Researcher: The target is a hemerythrin-like iron-binding protein from Fusibacter, possibly one domain of it.
Target sequence: MIWDESLAVGNEIIDHQHQQLFSIATQLETLFEAYSETDDNYDEIIRILIKLHLYTMKHFEAEEKILEAVDFPGLAMHKKEHQRFILFLERIKVEAIETDRYQTLLDLLAYVVNWIMSHVKGTDSAYVPYLPCEVKL
Starting nanobody, numbered sequentially along the chain: QVQLVETGGGLVQPGGSLRLSCTASGFKSSKLFLTWYRQAPGKQRELVAVIDEGSDEINYTDSVRGRFTISRDNTKNMVYLQMNSLKPEDTAVYYCNVYNTDSWGQGTQVTVSS

Backbone model:
Amino acid sequence: MIWDESLAVGNEIIDHQHQQLFSIATQLETLFEAYSETDDNYDEIIRILIKLHLYTMKHFEAEEKILEAVDFPGLAMHKKEHQRFILFLERIKVEAIETDRYQTLLDLLAYVVNWIMSHVKGTDSAYVPYLPCEVKL
Amino acid sequence: QVQLVETGGGLVQPGGSLRLSCTASGFKSSKLFLTWYRQAPGKQRELVAVIDEGSDEINYTDSVRGRFTISRDNTKNMVYLQMNSLKPEDTAVYYCNVYNTDSWGQGTQVTVSS
Repeated sequence: MIWDESLAVGNEIIDHQHQQLFSIATQLETLFEAYSETDDNYDEIIRILIKLHLYTMKHFEAEEKILEAVDFPGLAMHKKEHQRFILFLERIKVEAIETDRYQTLLDLLAYVVNWIMSHVKGTDSAYVPYLPCEVKL
Repeated sequence: QVQLVETGGGLVQPGGSLRLSCTASGFKSSKLFLTWYRQAPGKQRELVAVIDEGSDEINYTDSVRGRFTISRDNTKNMVYLQMNSLKPEDTAVYYCNVYNTDSWGQGTQVTVSS
């Protein structure tokens, strides 16, 4: 995944965190592109999954606080979308990585990439008009 | 058989401390991602802390960073969560586990109340 400045929402904290999410997703893409049945990449998949899990919790908490502070009327629905992503990550069981690694990695990658793009480009655009103009550059 | 037994919960005033302990045994892998989760009333269970045994890397959610410390004792199959500067929002049932497995213990209740 490649960050594009057209994806920026104009908040320094949120935009930095979105770039970090893109970086984590790129690590997952790289692992998938290098996938080999003979490589033992079990720990690497779990490390990326944990990194993604923790960082999205951090990002969602920060984003939701900002949206609460500006009284964004769509905050409740925005939180539900965040909760669905966390639930998806929790459904990726370590046993599935052991027994069906390629398909599990493919499902994880497809969901993560599609979710991040849809959320950053689509869902987050709804709150841009509510952000203060004082946040510059 | 995976066995998870959490202890050390209790009632404490805001600003207080507790140390949770967990016996974690029966896992098939020698490379473990040991975790603490918590579940507040009416909420979904959430990740709190992770220790990666392979790299010794430790990570926390921002809500507990600087206040909680996860650790382990490999010689005793014990995992710990030292909880300092406790707040009412830390009130929950706390669970230890290996990251993203289906086996859960009974948990230990932590209540922070004045």
Every structure and every verdict on binding here is computed by a model; none is a laboratory measurement.

Researcher: Trial 1 makes the mutation Tyr99→Arg in CDR3. What happens?

Modeller: Predicted binding is far weaker, so the start remains the current lead. Tyr99 packs on the target's Leu49, Ile50 and His53 and hydrogen-bonds to His53. With Arg99 the model can't settle on a reliable placement, so no new contacts can be read. A charged side chain probably suits this largely apolar patch poorly.

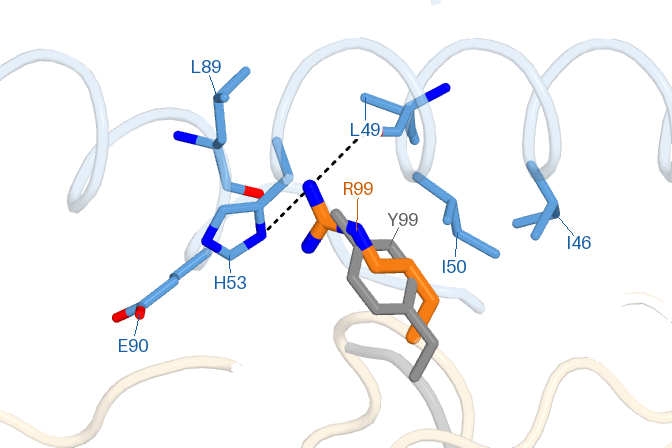
Tyr99→Arg, with the old side chain in gray, the new one in orange and target residues including Leu49, Ile50 and His53 in blue. These views use one predicted model apiece and draw its polar contacts as dashes; only those that persist from model to model count as bonds in the text.

Researcher: Trial 2 is in CDR1: Leu32→Arg.

Modeller: This one is favored by the calculation, and it becomes the current lead. Leu32 has no lasting contact with the target, whereas Arg32 packs on the target's Asp43 and forms a salt bridge with it. Opposite charges meeting is the likely benefit. Nearby, Lys31 gives up its packing on Asp43, and the salt bridge to the target's Arg47 passes from the binder's Asp52 to its Glu57.

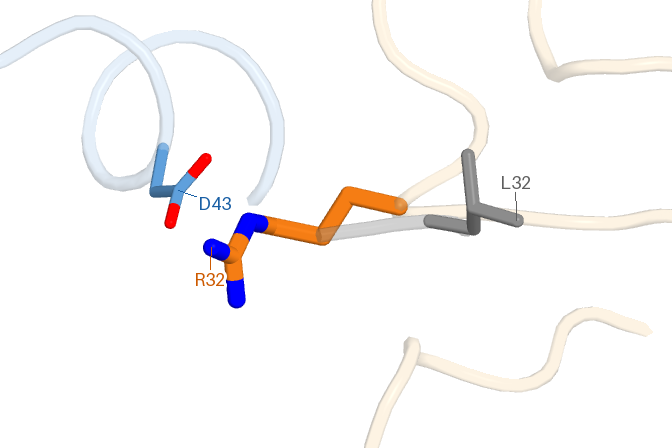
Leu32→Arg beside the target's Asp43.

Researcher: Trial 3 pairs Phe33→Gln in CDR1 with Glu57→Thr in CDR2.

Modeller: The pair is less likely to bind, by the model, and is dropped. Phe33 packs on the target's Ile46, Arg47 and Ile50; Gln33 keeps only the two isoleucines. Thr57 loses Glu57's salt bridge with Arg47, and Arg32 swings from Asp43 to a salt bridge with the target's Glu98. Losing an aromatic ring and a charge pair may both hurt, but the trial can't separate them.

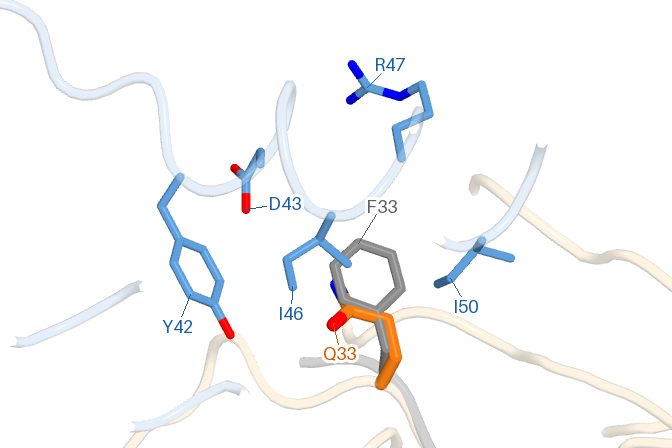
Phe33→Gln, shown with the target's Ile46, Arg47 and Ile50.

Researcher: Trial 4 tries Phe33→Gln again, now with Thr101→Trp in CDR3.

Modeller: The predicted effect is strongly negative, and the current lead holds. Gln33 again loses the contact with Arg47, and Arg32 again shifts from Asp43 to Glu98. Thr101 only grazes the target's Lys93 and Val94, while Trp101 packs firmly on Val94. That extra apolar contact evidently doesn't compensate, though which mutation costs more is unclear.

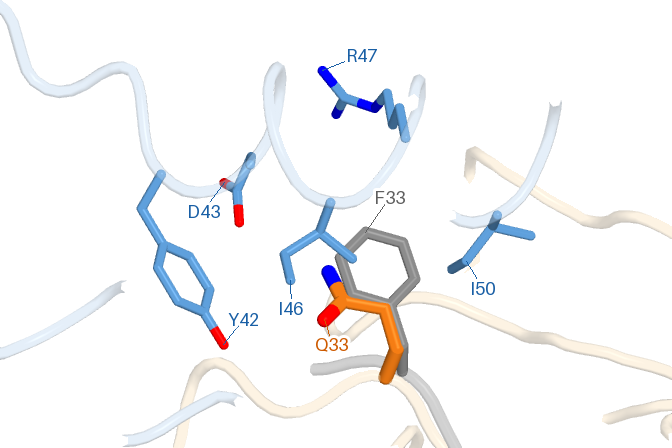
Phe33→Gln from the pair with Thr101→Trp, near the target's Ile46, Arg47 and Ile50.

Researcher: Trial 5 combines Ser29→His in CDR1 with Asn59→Tyr in CDR2.

Modeller: Predicted binding is weaker, so neither mutation is kept. Yet the contacts look richer: His29 packs on the target's Glu95 and Glu98 and hydrogen-bonds to Glu98, where Ser29 makes only slight contact. Tyr59 keeps Asn59's packing on Leu54 and adds Ile50. The one listed loss is framework Thr61's packing on Met57, which hardly explains the result.

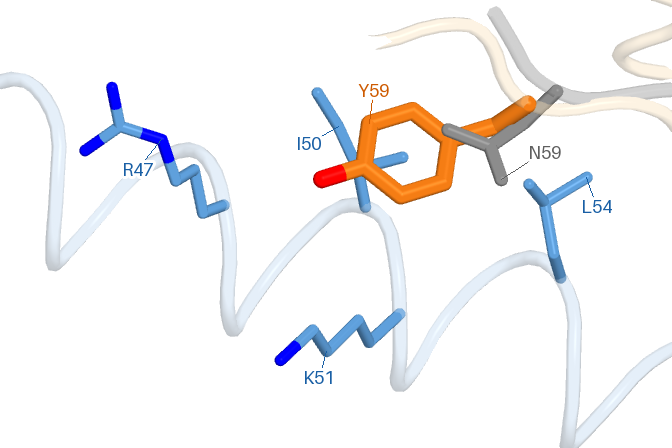
Asn59→Tyr, with the target's Ile50 and Leu54 among the residues drawn.

Researcher: Trial 6 is Val50→Phe in CDR2.

Modeller: It is computed to be very unfavorable, and the current lead is unchanged. Both Val50 and Phe50 pack on the target's Ile50, but with Phe the surroundings suffer: Arg32 no longer packs on Asp43, nor framework Gln44 on Leu87, nor Thr61 on Met57. The larger ring may simply be too big for this spot.

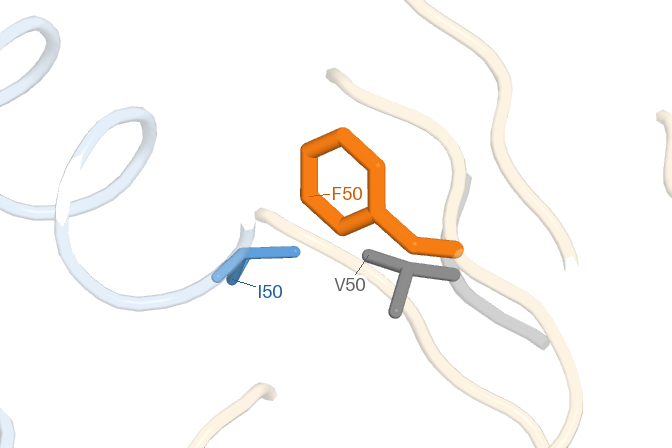
Val50→Phe against the target's Ile50.

Researcher: Trial 7 swaps one positive residue for another in CDR1: Lys31→Arg.

Modeller: The calculation sees practically no difference, so the mutation isn't adopted. Lys31 has no lasting contact in the current lead; Arg31 gains a salt bridge with the target's Asp40 and packs on Asp43. Meanwhile the salt bridge to Arg47 moves from Glu57 back to Asp52. Why the added contacts bring no net gain isn't clear from the pose.

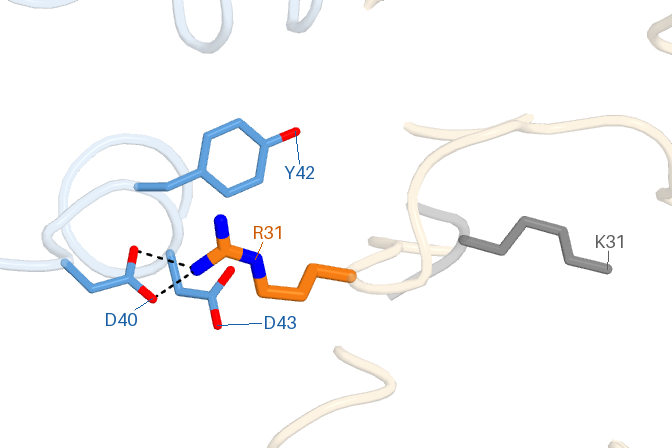
Lys31→Arg near the target's Asp40, Tyr42 and Asp43, with the old binder laid onto the new pose.

Researcher: Trial 8 joins Arg32→Asn in CDR1 to Asn100→Tyr in CDR3.

Modeller: Predicted binding is much weaker, and both are discarded. Asn32 loses the contact with Asp43. Asn100's side chain hydrogen-bonds to the backbone of the target's Leu89 and Ile92; Tyr100 gives that up for packing on Ile46, Leu49, Ile92 and Val94, keeping only the backbone-to-backbone bond with Val94. Tyr99 also loses Leu49. Apolar packing seems a poor substitute for those polar bonds, though the loss at position 32 may contribute.

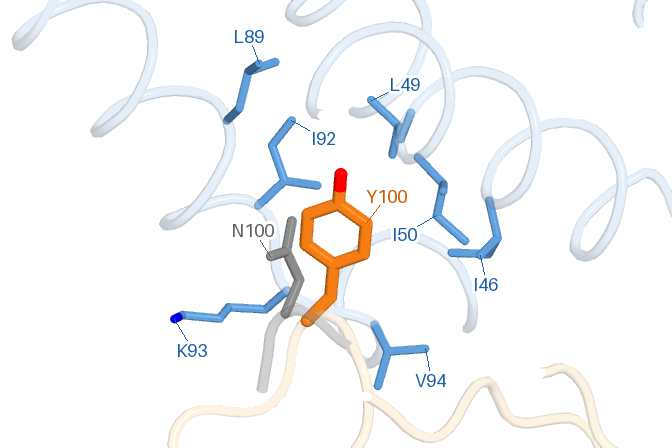
Asn100→Tyr, shown with target residues including Leu89, Ile92 and Val94.

Researcher: Trial 9 pairs Arg32→Phe with Asp102→Pro in CDR3.

Modeller: This pair is far less likely to bind, by the model, and the current lead stands. Phe32 finds no lasting contact in place of Arg32's salt bridge with Asp43. Pro102 likewise drops Asp102's salt bridge with the target's Lys93. Two charge pairs vanish together, a plausible cause that can't be divided between them.

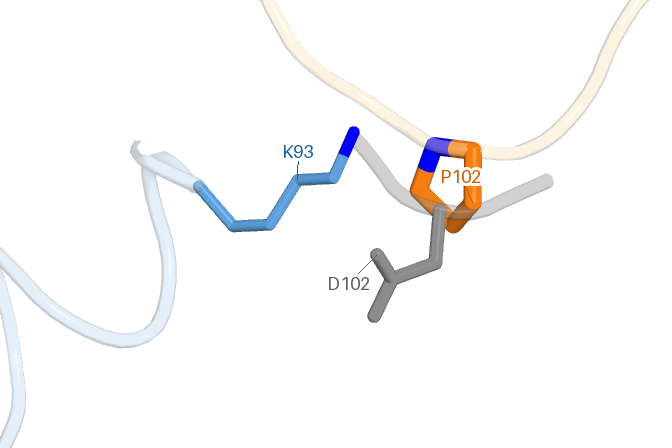
Asp102→Pro beside the target's Lys93.

Researcher: Trial 10 changes position 32 alone: Arg32→Gly.

Modeller: The predicted effect is about neutral, so Arg32 stays. Gly32 touches nothing, and Glu57 loses its salt bridge with Arg47, but Asp52 picks that one up. This exchange may soften the loss. It also suggests that losing Arg32's contacts isn't enough to explain the two preceding trials, although Asn and Phe might behave differently from Gly.

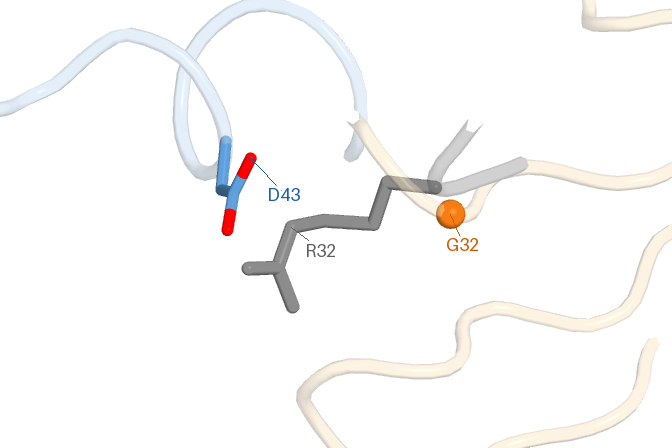
Arg32→Gly near the target's Asp43.

Researcher: Trial 11 combines Phe33→Asp in CDR1 with Tyr99→His in CDR3.

Modeller: The calculation strongly disfavors it, and nothing carries forward. Phe33 packs on Ile46, Arg47 and Ile50, and Tyr99 on Ile46, Leu49 and Ile50 with its hydrogen bond to His53. The model finds no trustworthy pose for the double mutant. Swapping two aromatic side chains for more polar ones probably weakens the apolar center, but the share of each is unknown.

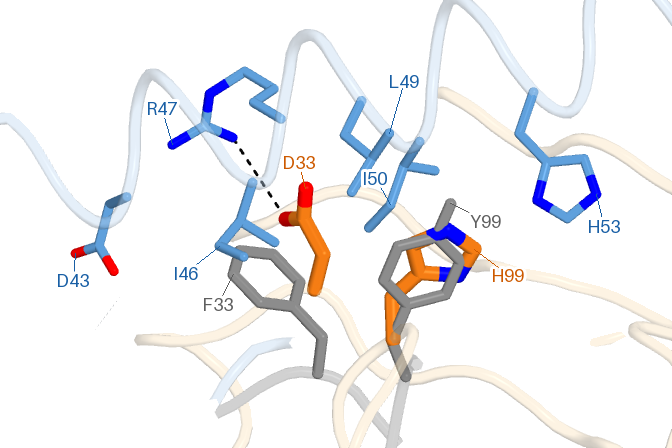
Phe33→Asp and Tyr99→His, with the target's Ile46, Leu49, Ile50 and His53 among the residues drawn.

Researcher: Trial 12 returns to Lys31→Arg, this time with Glu53→Met in CDR2.

Modeller: Predicted binding is stronger, and the pair becomes the current lead. Arg31 now packs on the target's Val94 and Glu95 and forms salt bridges with Glu95 and Glu98. Position 53 has no lasting contact before or after. Arg47 is again held by Asp52 instead of Glu57, and Arg32 loses its packing on Asp43. Since Lys31→Arg alone is neutral in the earlier background, the combination matters; removing a negative charge from a binder that faces many acidic residues may help.

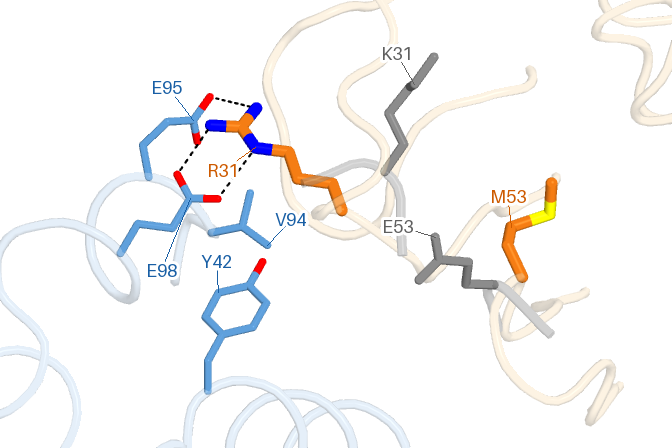
Lys31→Arg and Glu53→Met, shown with the target's Val94, Glu95 and Glu98.

Researcher: Trial 13 keeps an aromatic side chain in CDR3: Tyr99→Trp.

Modeller: Even so, it is computed to be highly unfavorable and is rejected. Trp99 still packs on the target's Leu49 and Ile50 and adds Ile46 and Val94, but Tyr99's hydrogen bond to His53 is gone. Losing that bond, or fitting a bulkier ring, is the likely problem.

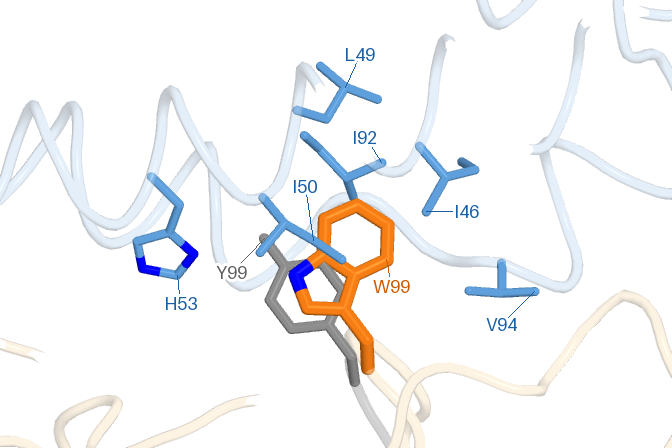
Tyr99→Trp among target residues including Ile46, Leu49, Ile50 and His53.

Researcher: Trial 14 pairs Arg31→Lys in CDR1 with Thr101→Pro in CDR3.

Modeller: Predicted binding drops sharply, leaving the current lead in place. Arg31 holds Glu95 and Glu98, while Thr101 touches Lys93, Val94 and Glu95 only lightly. The double mutant has no dependable pose, so its contacts can't say which mutation does the damage.

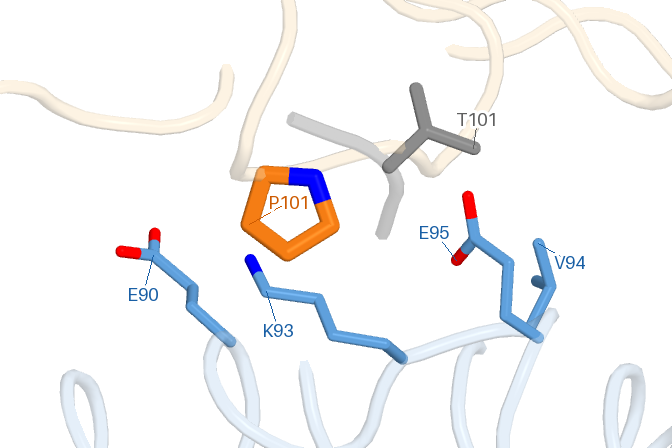
Thr101→Pro near the target's Lys93, Val94 and Glu95, with the variant laid onto the earlier design's pose.

Researcher: Trial 15 makes Lys28→Ile in CDR1 and Asp52→Asn in CDR2.

Modeller: The predicted effect is positive, and both mutations enter the current lead. Position 28 has no lasting contact either way, and Asn52 gives up Asp52's salt bridge with Arg47. Arg31, however, leaves Val94 and Glu95 to form salt bridges with the target's Asp40 and Asp43 and pack on Tyr42. That new charge pairing may help, but the contacts don't show what each mutation contributes.

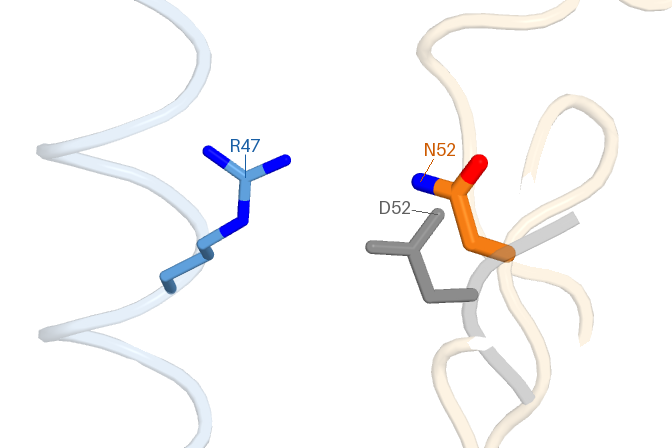
Asp52→Asn beside the target's Arg47.

Researcher: Trial 16 is Phe33→Leu in CDR1.

Modeller: The model rates it level with the current lead, so Phe33 is retained. Phe33 and Leu33 both pack on the target's Ile46 and Ile50, which fits the idea that an apolar side chain is what counts here. Arg31 gains a backbone hydrogen bond to Tyr42 but sits near the target's like-charged Arg101, and Asn59 adds packing on Ile50.

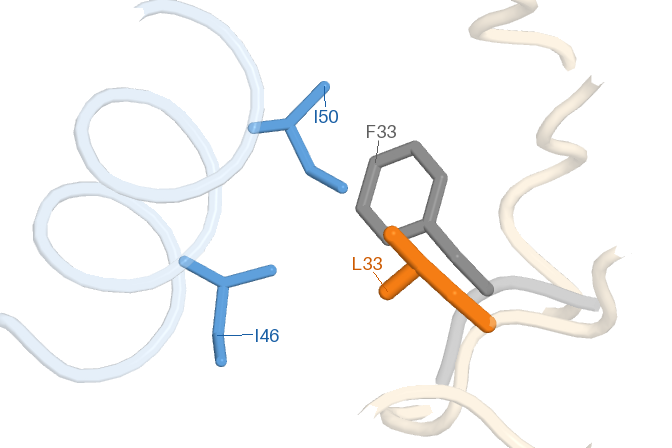
Phe33→Leu against the target's Ile46 and Ile50.

Researcher: Trial 17 combines Arg31→Lys with Thr101→Asp.

Modeller: It is far less likely to bind, by the model, and goes no further. Lys31 keeps Asp40 and Tyr42 but loses the salt bridge with Asp43. Thr101 packs on the target's Glu95, whereas Asp101 puts a second negative charge near it, a probable source of repulsion. Framework Tyr37 also loses His53, and Asn100 its backbone bond with Val94. The two mutations' effects remain entangled.

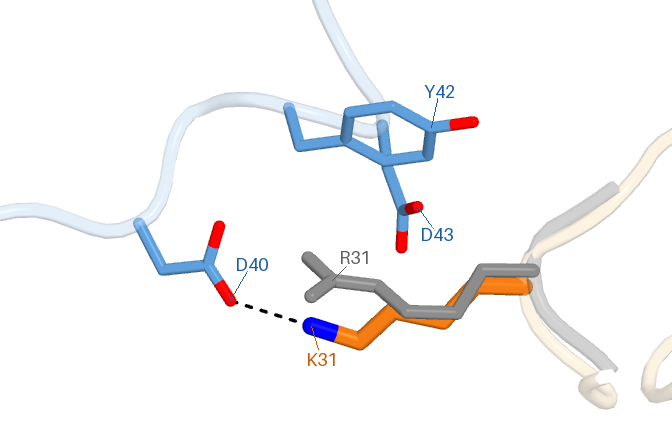
Arg31→Lys near the target's Asp40, Tyr42 and Asp43.

Researcher: Trial 18 makes Arg32→Met in CDR1 and Asp102→Glu in CDR3.

Modeller: The calculation disfavors this pair, and the current lead survives. Arg32 now hydrogen-bonds to the target's Tyr42, packs on Val94 and forms a salt bridge with Glu98; Met32 makes no lasting contact. Glu102 keeps the salt bridge with Lys93 and even packs on it. The loss of Arg32's charge is therefore the likelier cost, though not an isolated one.

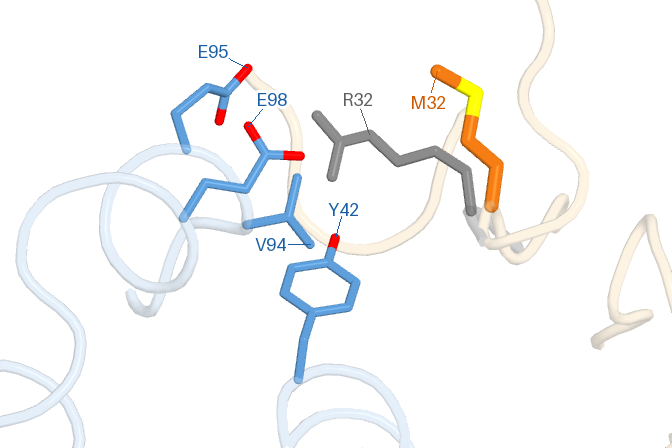
Arg32→Met, with the target's Tyr42, Val94 and Glu98 among the residues drawn.

Researcher: That is the last trial. Which design is best overall?

Modeller: The lead from trial 15, carrying Lys28→Ile, Lys31→Arg, Leu32→Arg, Asp52→Asn and Glu53→Met. Its predicted binding is far stronger than the start's, and the model is confident of its pose.
Final sequence: QVQLVETGGGLVQPGGSLRLSCTASGFISSRRFLTWYRQAPGKQRELVAVINMGSDEINYTDSVRGRFTISRDNTKNMVYLQMNSLKPEDTAVYYCNVYNTDSWGQGTQVTVSS

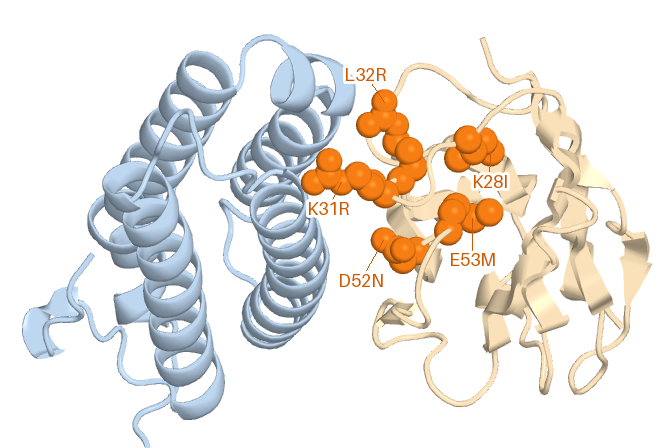
The whole final complex, with the target in pale blue, the binder in pale orange and the side chains that differ from the start as orange spheres.

Researcher: So what does this target want from a binder?

Modeller: The predictions favor an apolar center ringed by matched charges. Tyr99 is the clearest anchor: it packs on Leu49 and Ile50 and hydrogen-bonds to His53, and Arg and Trp each fail there on their own. Position 33 wants an apolar side chain against Ile46 and Ile50; Phe and Leu score alike, while Gln and Asp appear only in losing pairs. Position 50 needs something small like Val, not Phe.

Around that center, Arg at 31 and 32 suits the acidic Asp40, Asp43 and Glu98. The benefit depends on the background, since Arg31 alone and the loss of Arg32 were each neutral earlier on. Asn100 is best kept for its bonds to the backbone of Leu89 and Ile92, and an acid at 102 for Lys93, though both lessons come from paired mutations. Glu57 can serve Arg47.

Avoid charge in the apolar center, and be wary of negative charge near Glu95. Don't count contacts alone, either: several variants gain packing and are still predicted to bind worse.